The target was a DUF2750 domain-containing protein from Rhodanobacteraceae. Its binding site ran along an exposed strand and the hydrophobic patch beside it, with polar and charged residues around the rim.

Target sequence: MKEIEAVSKLSREARVEHFIKRVVGHEELWGIQRDGWVLAGNGSGLEVFQVWPHEEYARLCCVGEWEDCEPAAISMDDFMNTFVPDFDEKRIVVGVFYTPTDNGVLMPPYELAQQLQAHEDEWY

The starting design, a 77-residue minibinder: SLLFVDVRRDENGRFVARTTLNGVPVELTADTIDELVEKIREAAREHGVELSEDNSSLAEYMEAIKVGEELTYSMRA

Predicted complex (target, then binder):
């Protein structure tokens, strides 16, 4: 409870850093589903796949029009090898670490993949 | 490293970027996303930050911003 509140109050930059470190360390990330994976569209062609470092952060955002969504885990391997190429072909941008009170950071799928790979390389 | 850029589309349909370059806040305005990206790159260079050429695909995502919408994007340095 306290950790979730503290991390949620971090700046967007700090939340991105937290996301990258946790995803590489635990080899999984989280999206949301409602009859399949959910994309957030702005009605003008922007399609965002939102991701979180942990189930509880994703669940905090399942409110309002998203209240019937459920967090679901994605392995880092599946994300890197399947989701990222698919998102690139479909021109889907990744939205990293939204909170109920603050937007996340938009990244092209291969940019996020590169950030995760770079951090993983440093881990060794 | 990443440069975080807040991009919004104002009432006239122009693009406005706000960012911080080596501790200095910068605001840039352009009529097109291609012009905005070039202005961000030049401003970054003026502050000692060389943005990666890999950021070219980001412009496509920025073009979809609606009037009154503000989104945060990352650009690789």
């Amino acid at each position: 409870m306290k950790e979730i509140e503290a991390v949620s109050k971090l700046s967007r930059e700090a939340r991105v850093e937290h996301f990258i470190k946790r995803v590489v360390g635990h080899e999984e990330l989280w999206g949301i589903q409602r009859d399949g994976w959910v994309l957030a569209g702005n009605g003008s062609g922007l399609e965002v796949f939102q991701v979180w470092p942990h189930e509880e952060y994703a669940r905090l955002c399942c409110v309002g029009e998203w209240e019937d969504c459920e967090p679901a885990a994605i392995s880092m391997d599946d994300f890197m090898n399947t989701f990222v190429p698919d998102f690139d072909e479909k021109r889907i941008v990744v939205g990293v670490f939204y909170t109920p009170t603050d937007n996340g950071v938009l990244m092209p799928p291969y940019e996020l993949a590169q950030q995760l790979q770079a951090h993983e390389d440093e881990w060794y | 490293s990443l440069l975080f850029v807040d991009v919004r589309r104002d009432e006239n349909g122009r693009f406005v970027a706000r960012t911080t370059l080596n501790g200095v806040p910068v605001e840039l305005t352009a009529d097109t996303i291609d012009e905005l990206v070039e202005k961000i790159r030049e401003a970054a260079r003026e502050h000692g930050v060389e943005l990666s050429e890999d950021n070219s695909s980001l412009a496509e995502y920025m073009e979809a911003i609606k009037v009154g919408e503000e989104l945060t994007y990352s650009m690789r340095a």

Nothing here was measured; all structures and effects on binding were computational predictions.

In the starting model, the binder's fourth strand paired with the target's backbone at L106. Its second helix lay across the target's L46, R91, V93 and P108, while its first strand reached the target's helices near R12 and Q115.

## Variant 1: position 73

The first substitution, Y to F at position 73, greatly increased predicted affinity. Both rings, projecting from the binder's fourth strand, rested against the target's L106, so the contacts alone did not explain the gain. Perhaps a hydroxyl was costly to bury beside that leucine. This variant became the best design so far.

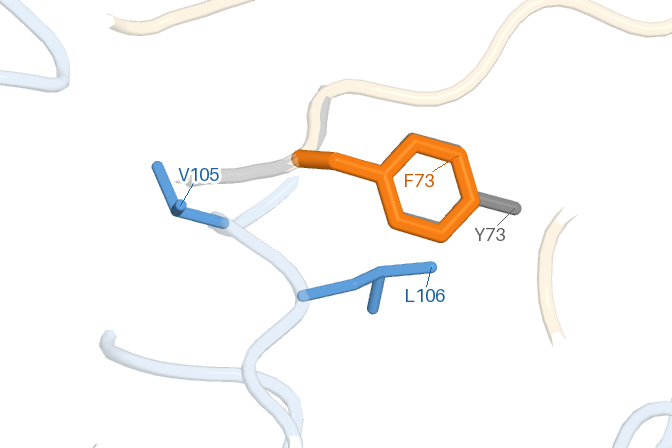
Y to F at position 73, with the old side chain in gray, the new one in orange and the target's V105 and L106 in blue. Only one of the repeated predictions is pictured each time, with dashes for its possible hydrogen bonds; a bond that most other predictions lack is treated as absent in the text.

## Variant 2: position 73

At the same spot, F to D at position 73 was predicted to be highly deleterious. Where phenylalanine had met the target's L106, aspartate left the model unable to place the binder reliably. A short, charged side chain was presumably a poor partner for leucine, and F73 stayed.

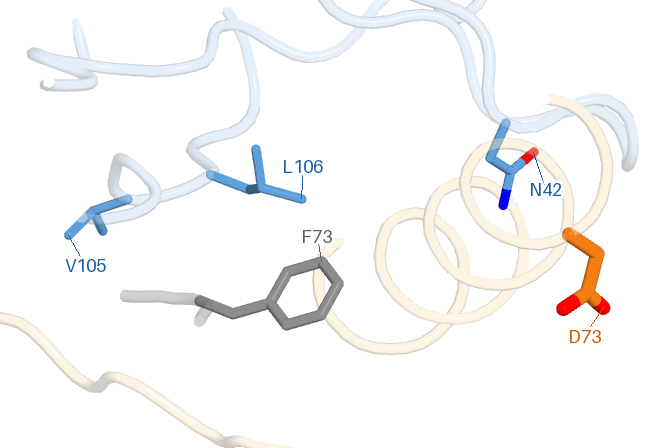
F to D at position 73, overlaid on the earlier design's pose, with the target's N42, V105 and L106.

## Variant 3: position 60

Over in the second helix, E to F at position 60 was predicted to be neutral. Glutamate had lain against the target's R91 and formed a salt bridge with it; phenylalanine kept only the packing. A ring against arginine may have compensated for the lost charge pair. The binder kept E60.

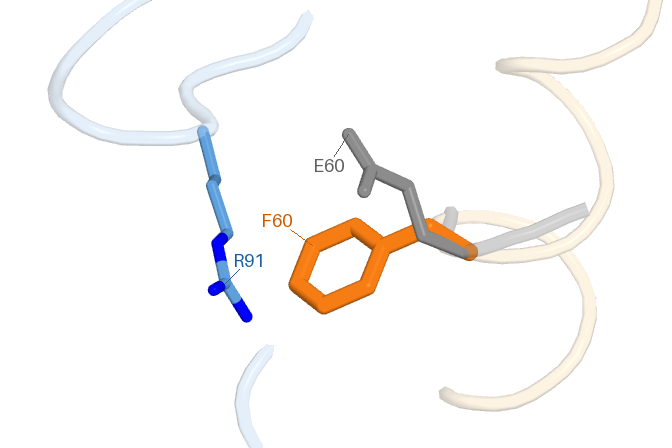
E to F at position 60, beside the target's R91.

## Variant 4: position 61

One residue along, Y to M at position 61 left predicted affinity about the same. Tyrosine had covered the target's L46, R91, V93 and P108, whereas methionine met V93, M107 and P108. The binder's S57 also took over from its L58 against that proline. It looked like an even trade, and it was not carried forward.

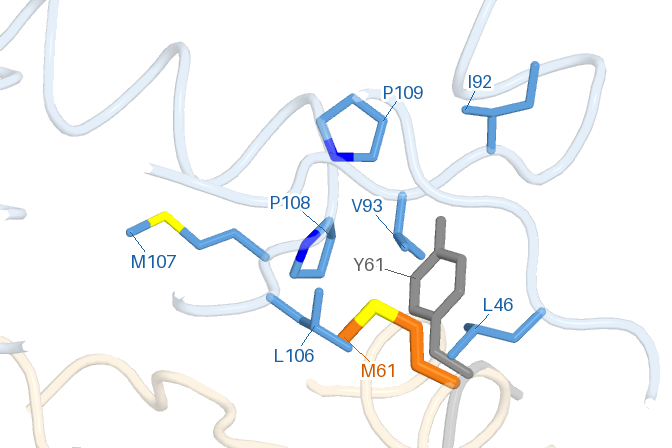
Y to M at position 61, among target residues including L46, V93, M107 and P108.

## Variant 5: position 2

On the first strand, L to Y at position 2 was inferior by the score. Tyrosine preserved leucine's contact with the target's Q115 and added packing and a hydrogen bond to E111. So extra contacts did not guarantee a better design, and they offered no clear reason for the decline. The binder's L2 remained.

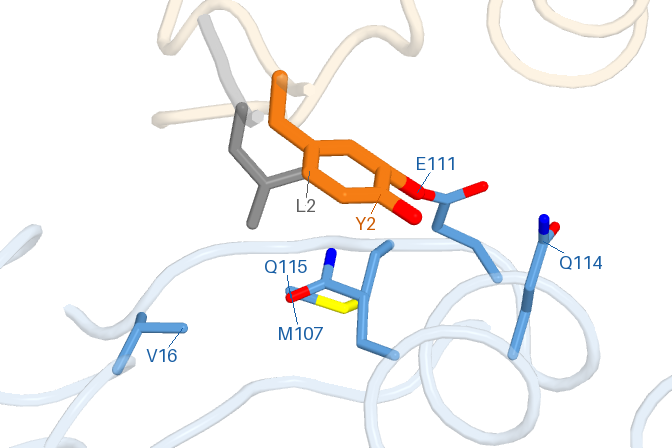
L to Y at position 2, near target residues including M107, E111 and Q115.

## Variant 6: position 69

E to L at position 69, on the fourth strand, was predicted to destabilize the complex severely. Glutamate had made a hydrogen bond to the target's N42; with leucine, no dependable binding arrangement emerged. A hydrocarbon side chain could not supply that bond, which was a likely cause. The substitution was dropped.

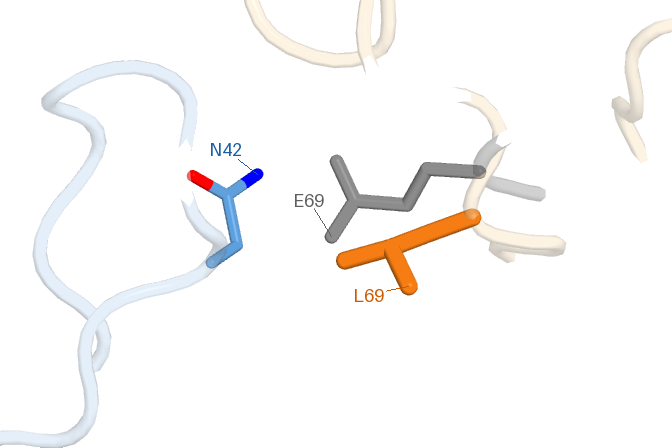
E to L at position 69, with the target's N42.

## Variant 7: position 69

With E to D at position 69, predicted affinity decreased sharply. Aspartate carried the same charge, yet it lost the hydrogen bond to the target's N42 and found no consistent partner. Being one carbon shorter, it probably could not reach. The binder again kept E69.

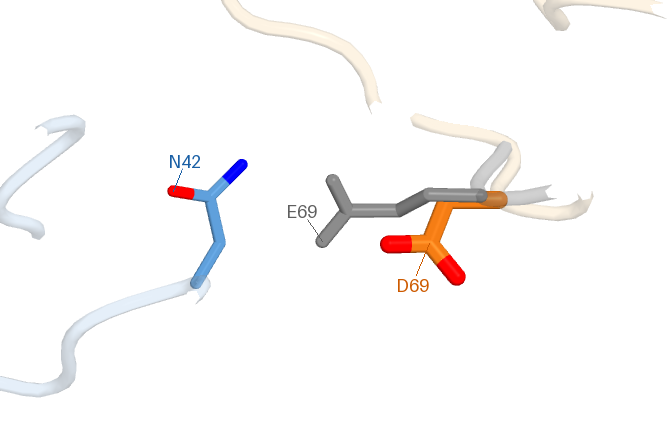
E to D at position 69, with the target's N42.

## Variant 8: position 71

Further along that strand, L to M at position 71 was predicted to be harmless. Methionine maintained leucine's contact with the target's L106 and extended to L46, while the binder's E69 settled against the target's N42. Either hydrophobic side chain seemed adequate, and L71 was retained.

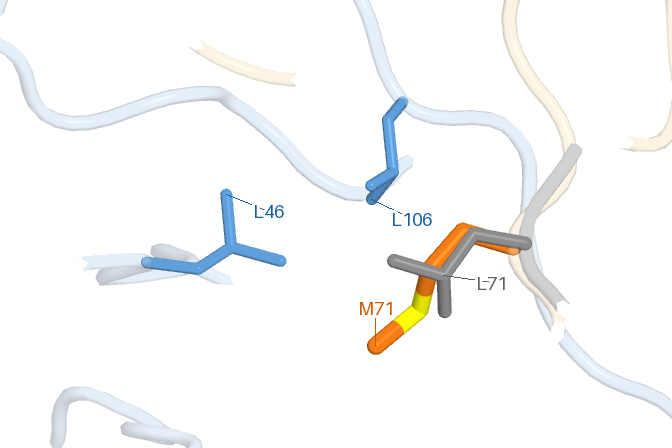
L to M at position 71, beside the target's L46 and L106.

## Variant 9: position 2

Back on the first strand, L to V at position 2 was predicted to be harmful. Leucine had leaned on the target's Q115, but valine only grazed that residue and E111. With the larger tyrosine also inferior, leucine's size and shape seemed the better fit, and it stayed.

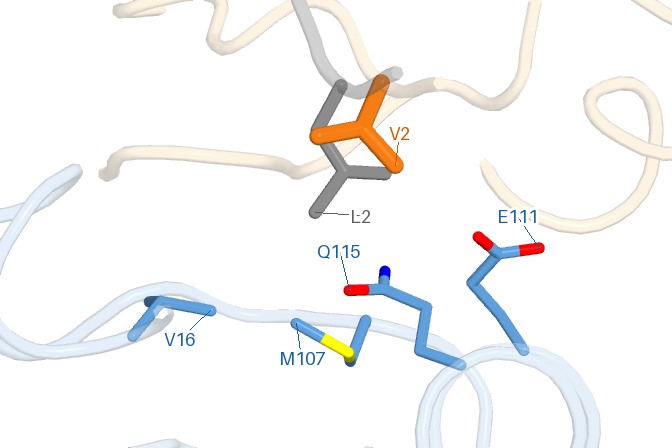
L to V at position 2, with the target's V16, M107, E111 and Q115.

## Variant 10: position 69

E to Q at position 69 was about level with the best design so far by the score. Glutamine preserved the hydrogen bond to the target's N42. Elsewhere, the binder's E70 gained a backbone hydrogen bond to the target's N103, and the binder's R76 stopped packing against the target's E111.

Taken with leucine and aspartate, this suggested that the position needed a polar group at the proper reach, with charge optional. The design continued with E69.

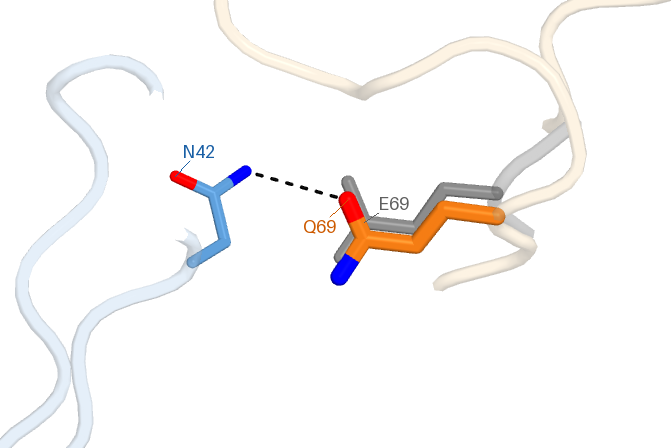
E to Q at position 69, beside the target's N42.

## Variant 11: position 58

In the second helix, L to M at position 58 was predicted to stabilize the complex. Leucine had touched only the target's P108; methionine spread across L106, M107 and P108, plausibly because its longer, flexible chain could follow that hydrophobic surface.

Other contacts shifted too. The binder's L2 picked up the target's M107 and E111, against which the binder's S74 and R76, respectively, no longer packed. The binder's F4 also reached the target's R12. This became the best design so far, carrying M58 and F73.

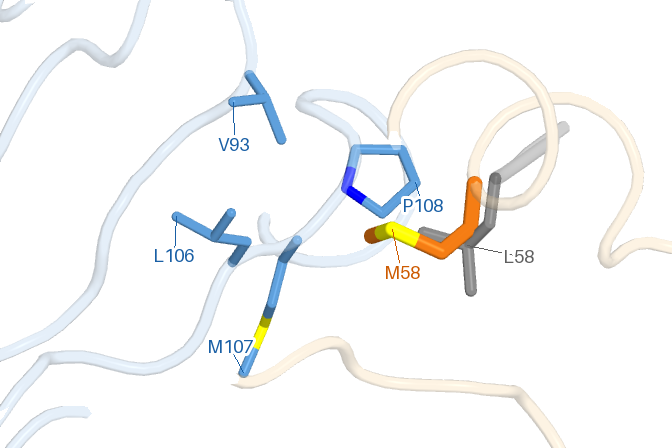
L to M at position 58, with the target's V93, L106, M107 and P108.

## Variant 12: position 61

Y to W at position 61 made no appreciable difference to predicted affinity. Both rings covered the target's L46, R91, I92, V93 and P108, and tryptophan added a hydrogen bond to the R91 backbone. Tyrosine apparently filled the space well enough already, and it was kept.

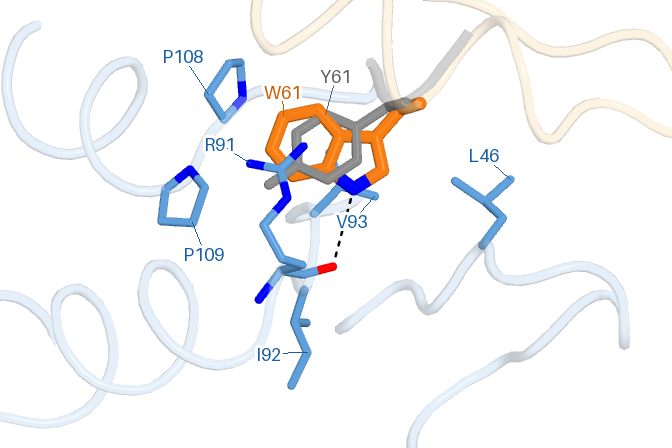
Y to W at position 61, among the target's L46, R91, I92, V93, P108 and P109.

## Variant 13: position 61

Y to S at position 61 was far inferior by the score. Of the broad target patch under tyrosine, serine touched only P108, and the binder docked differently. Since methionine and tryptophan had both been tolerated, the likely requirement was hydrophobic bulk. The binder's Y61 stayed.

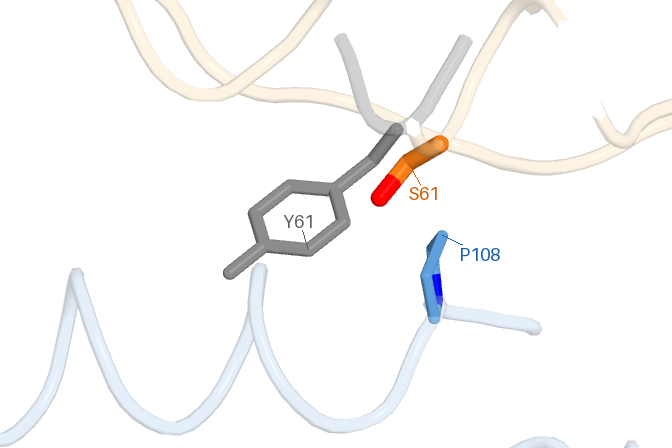
Y to S at position 61, with the old binder overlaid on the new pose near the target's P108.

## Variant 14: position 76

On the fourth strand, R to Y at position 76 greatly decreased predicted affinity. Tyrosine still hydrogen-bonded to the target's Q114, but the salt bridge to E111 was gone. The binder's S74 also regained the target's M107, while the binder's F4 lost the target's R12. The missing charge pair seemed the likeliest explanation, and R76 was retained.

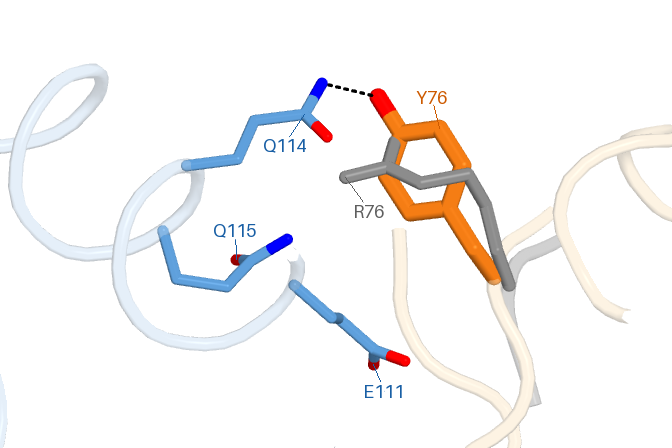
R to Y at position 76, with the target's E111, Q114 and Q115.

## Variant 15: position 4

F to L at position 4, on the first strand, was predicted to be neutral. Leucine held phenylalanine's contacts with the target's R12, E13 and V105 but gave up V16. A somewhat smaller hydrophobic residue appeared sufficient, though the design kept F4.

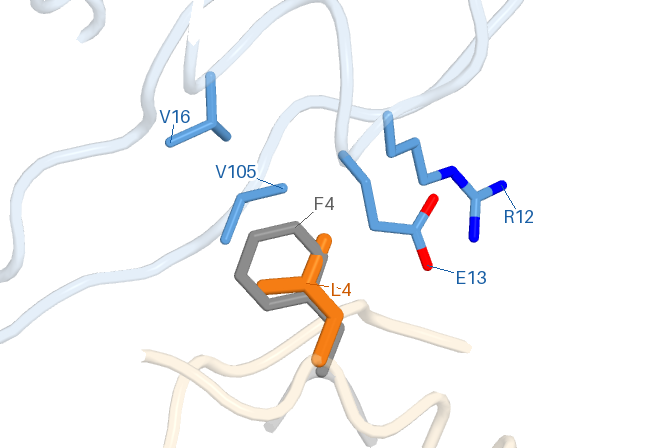
F to L at position 4, with the target's R12, E13, V16 and V105.

## Variant 16: position 57

S to L at position 57, in the second helix, was predicted to be beneficial. Serine had merely brushed the target's P108, whereas leucine nestled against R91, V93 and P108, probably burying more nonpolar surface.

Its neighbors adjusted. The binder's M58 reached the target's V93, and the binder's Y61 traded packing on the target's R91 and P108 for contact with E47 and a hydrogen bond to that residue's backbone. Farther away, the binder's F4 lost the target's R12. The substitution was carried forward.

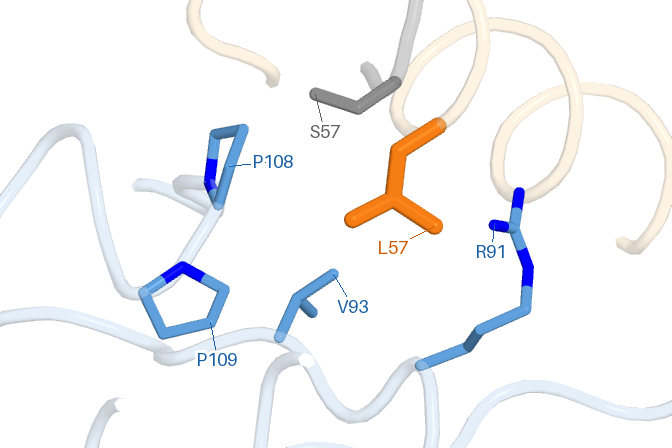
S to L at position 57, with the target's R91, V93, P108 and P109.

## What the predictions favored

The overall best design combined S to L at position 57, L to M at position 58 and Y to F at position 73. It was far superior to the start by the score, with a confidently predicted interface.

Its sequence: SLLFVDVRRDENGRFVARTTLNGVPVELTADTIDELVEKIREAAREHGVELSEDNSLMAEYMEAIKVGEELTFSMRA

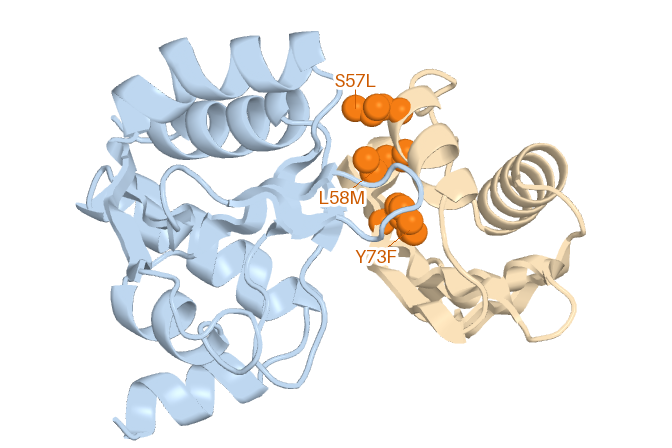
The whole final complex, with the target in pale blue, the binder in pale orange and the side chains changed from the start as orange spheres.

So what did this target want? The predictions favored a hydrophobic center beside the strand pairing that joined the binder's T72 and S74 to the target's L106. On the binder, that meant phenylalanine at 73, leucine at 57, methionine at 58 and a bulky, largely nonpolar residue at 61, together covering the target's L46, V93 and L106 through P108. Binder positions 4, 60 and 71 each tolerated the alternative tried.

At the rim, they favored leucine at binder position 2 against the target's Q115, glutamate or glutamine at 69 to reach the target's N42, and arginine at 76 opposite the target's E111. The choices to avoid, by these predictions, were tyrosine or valine at 2, serine at 61, leucine or aspartate at 69, tyrosine or aspartate at 73, and giving up the salt bridge at 76.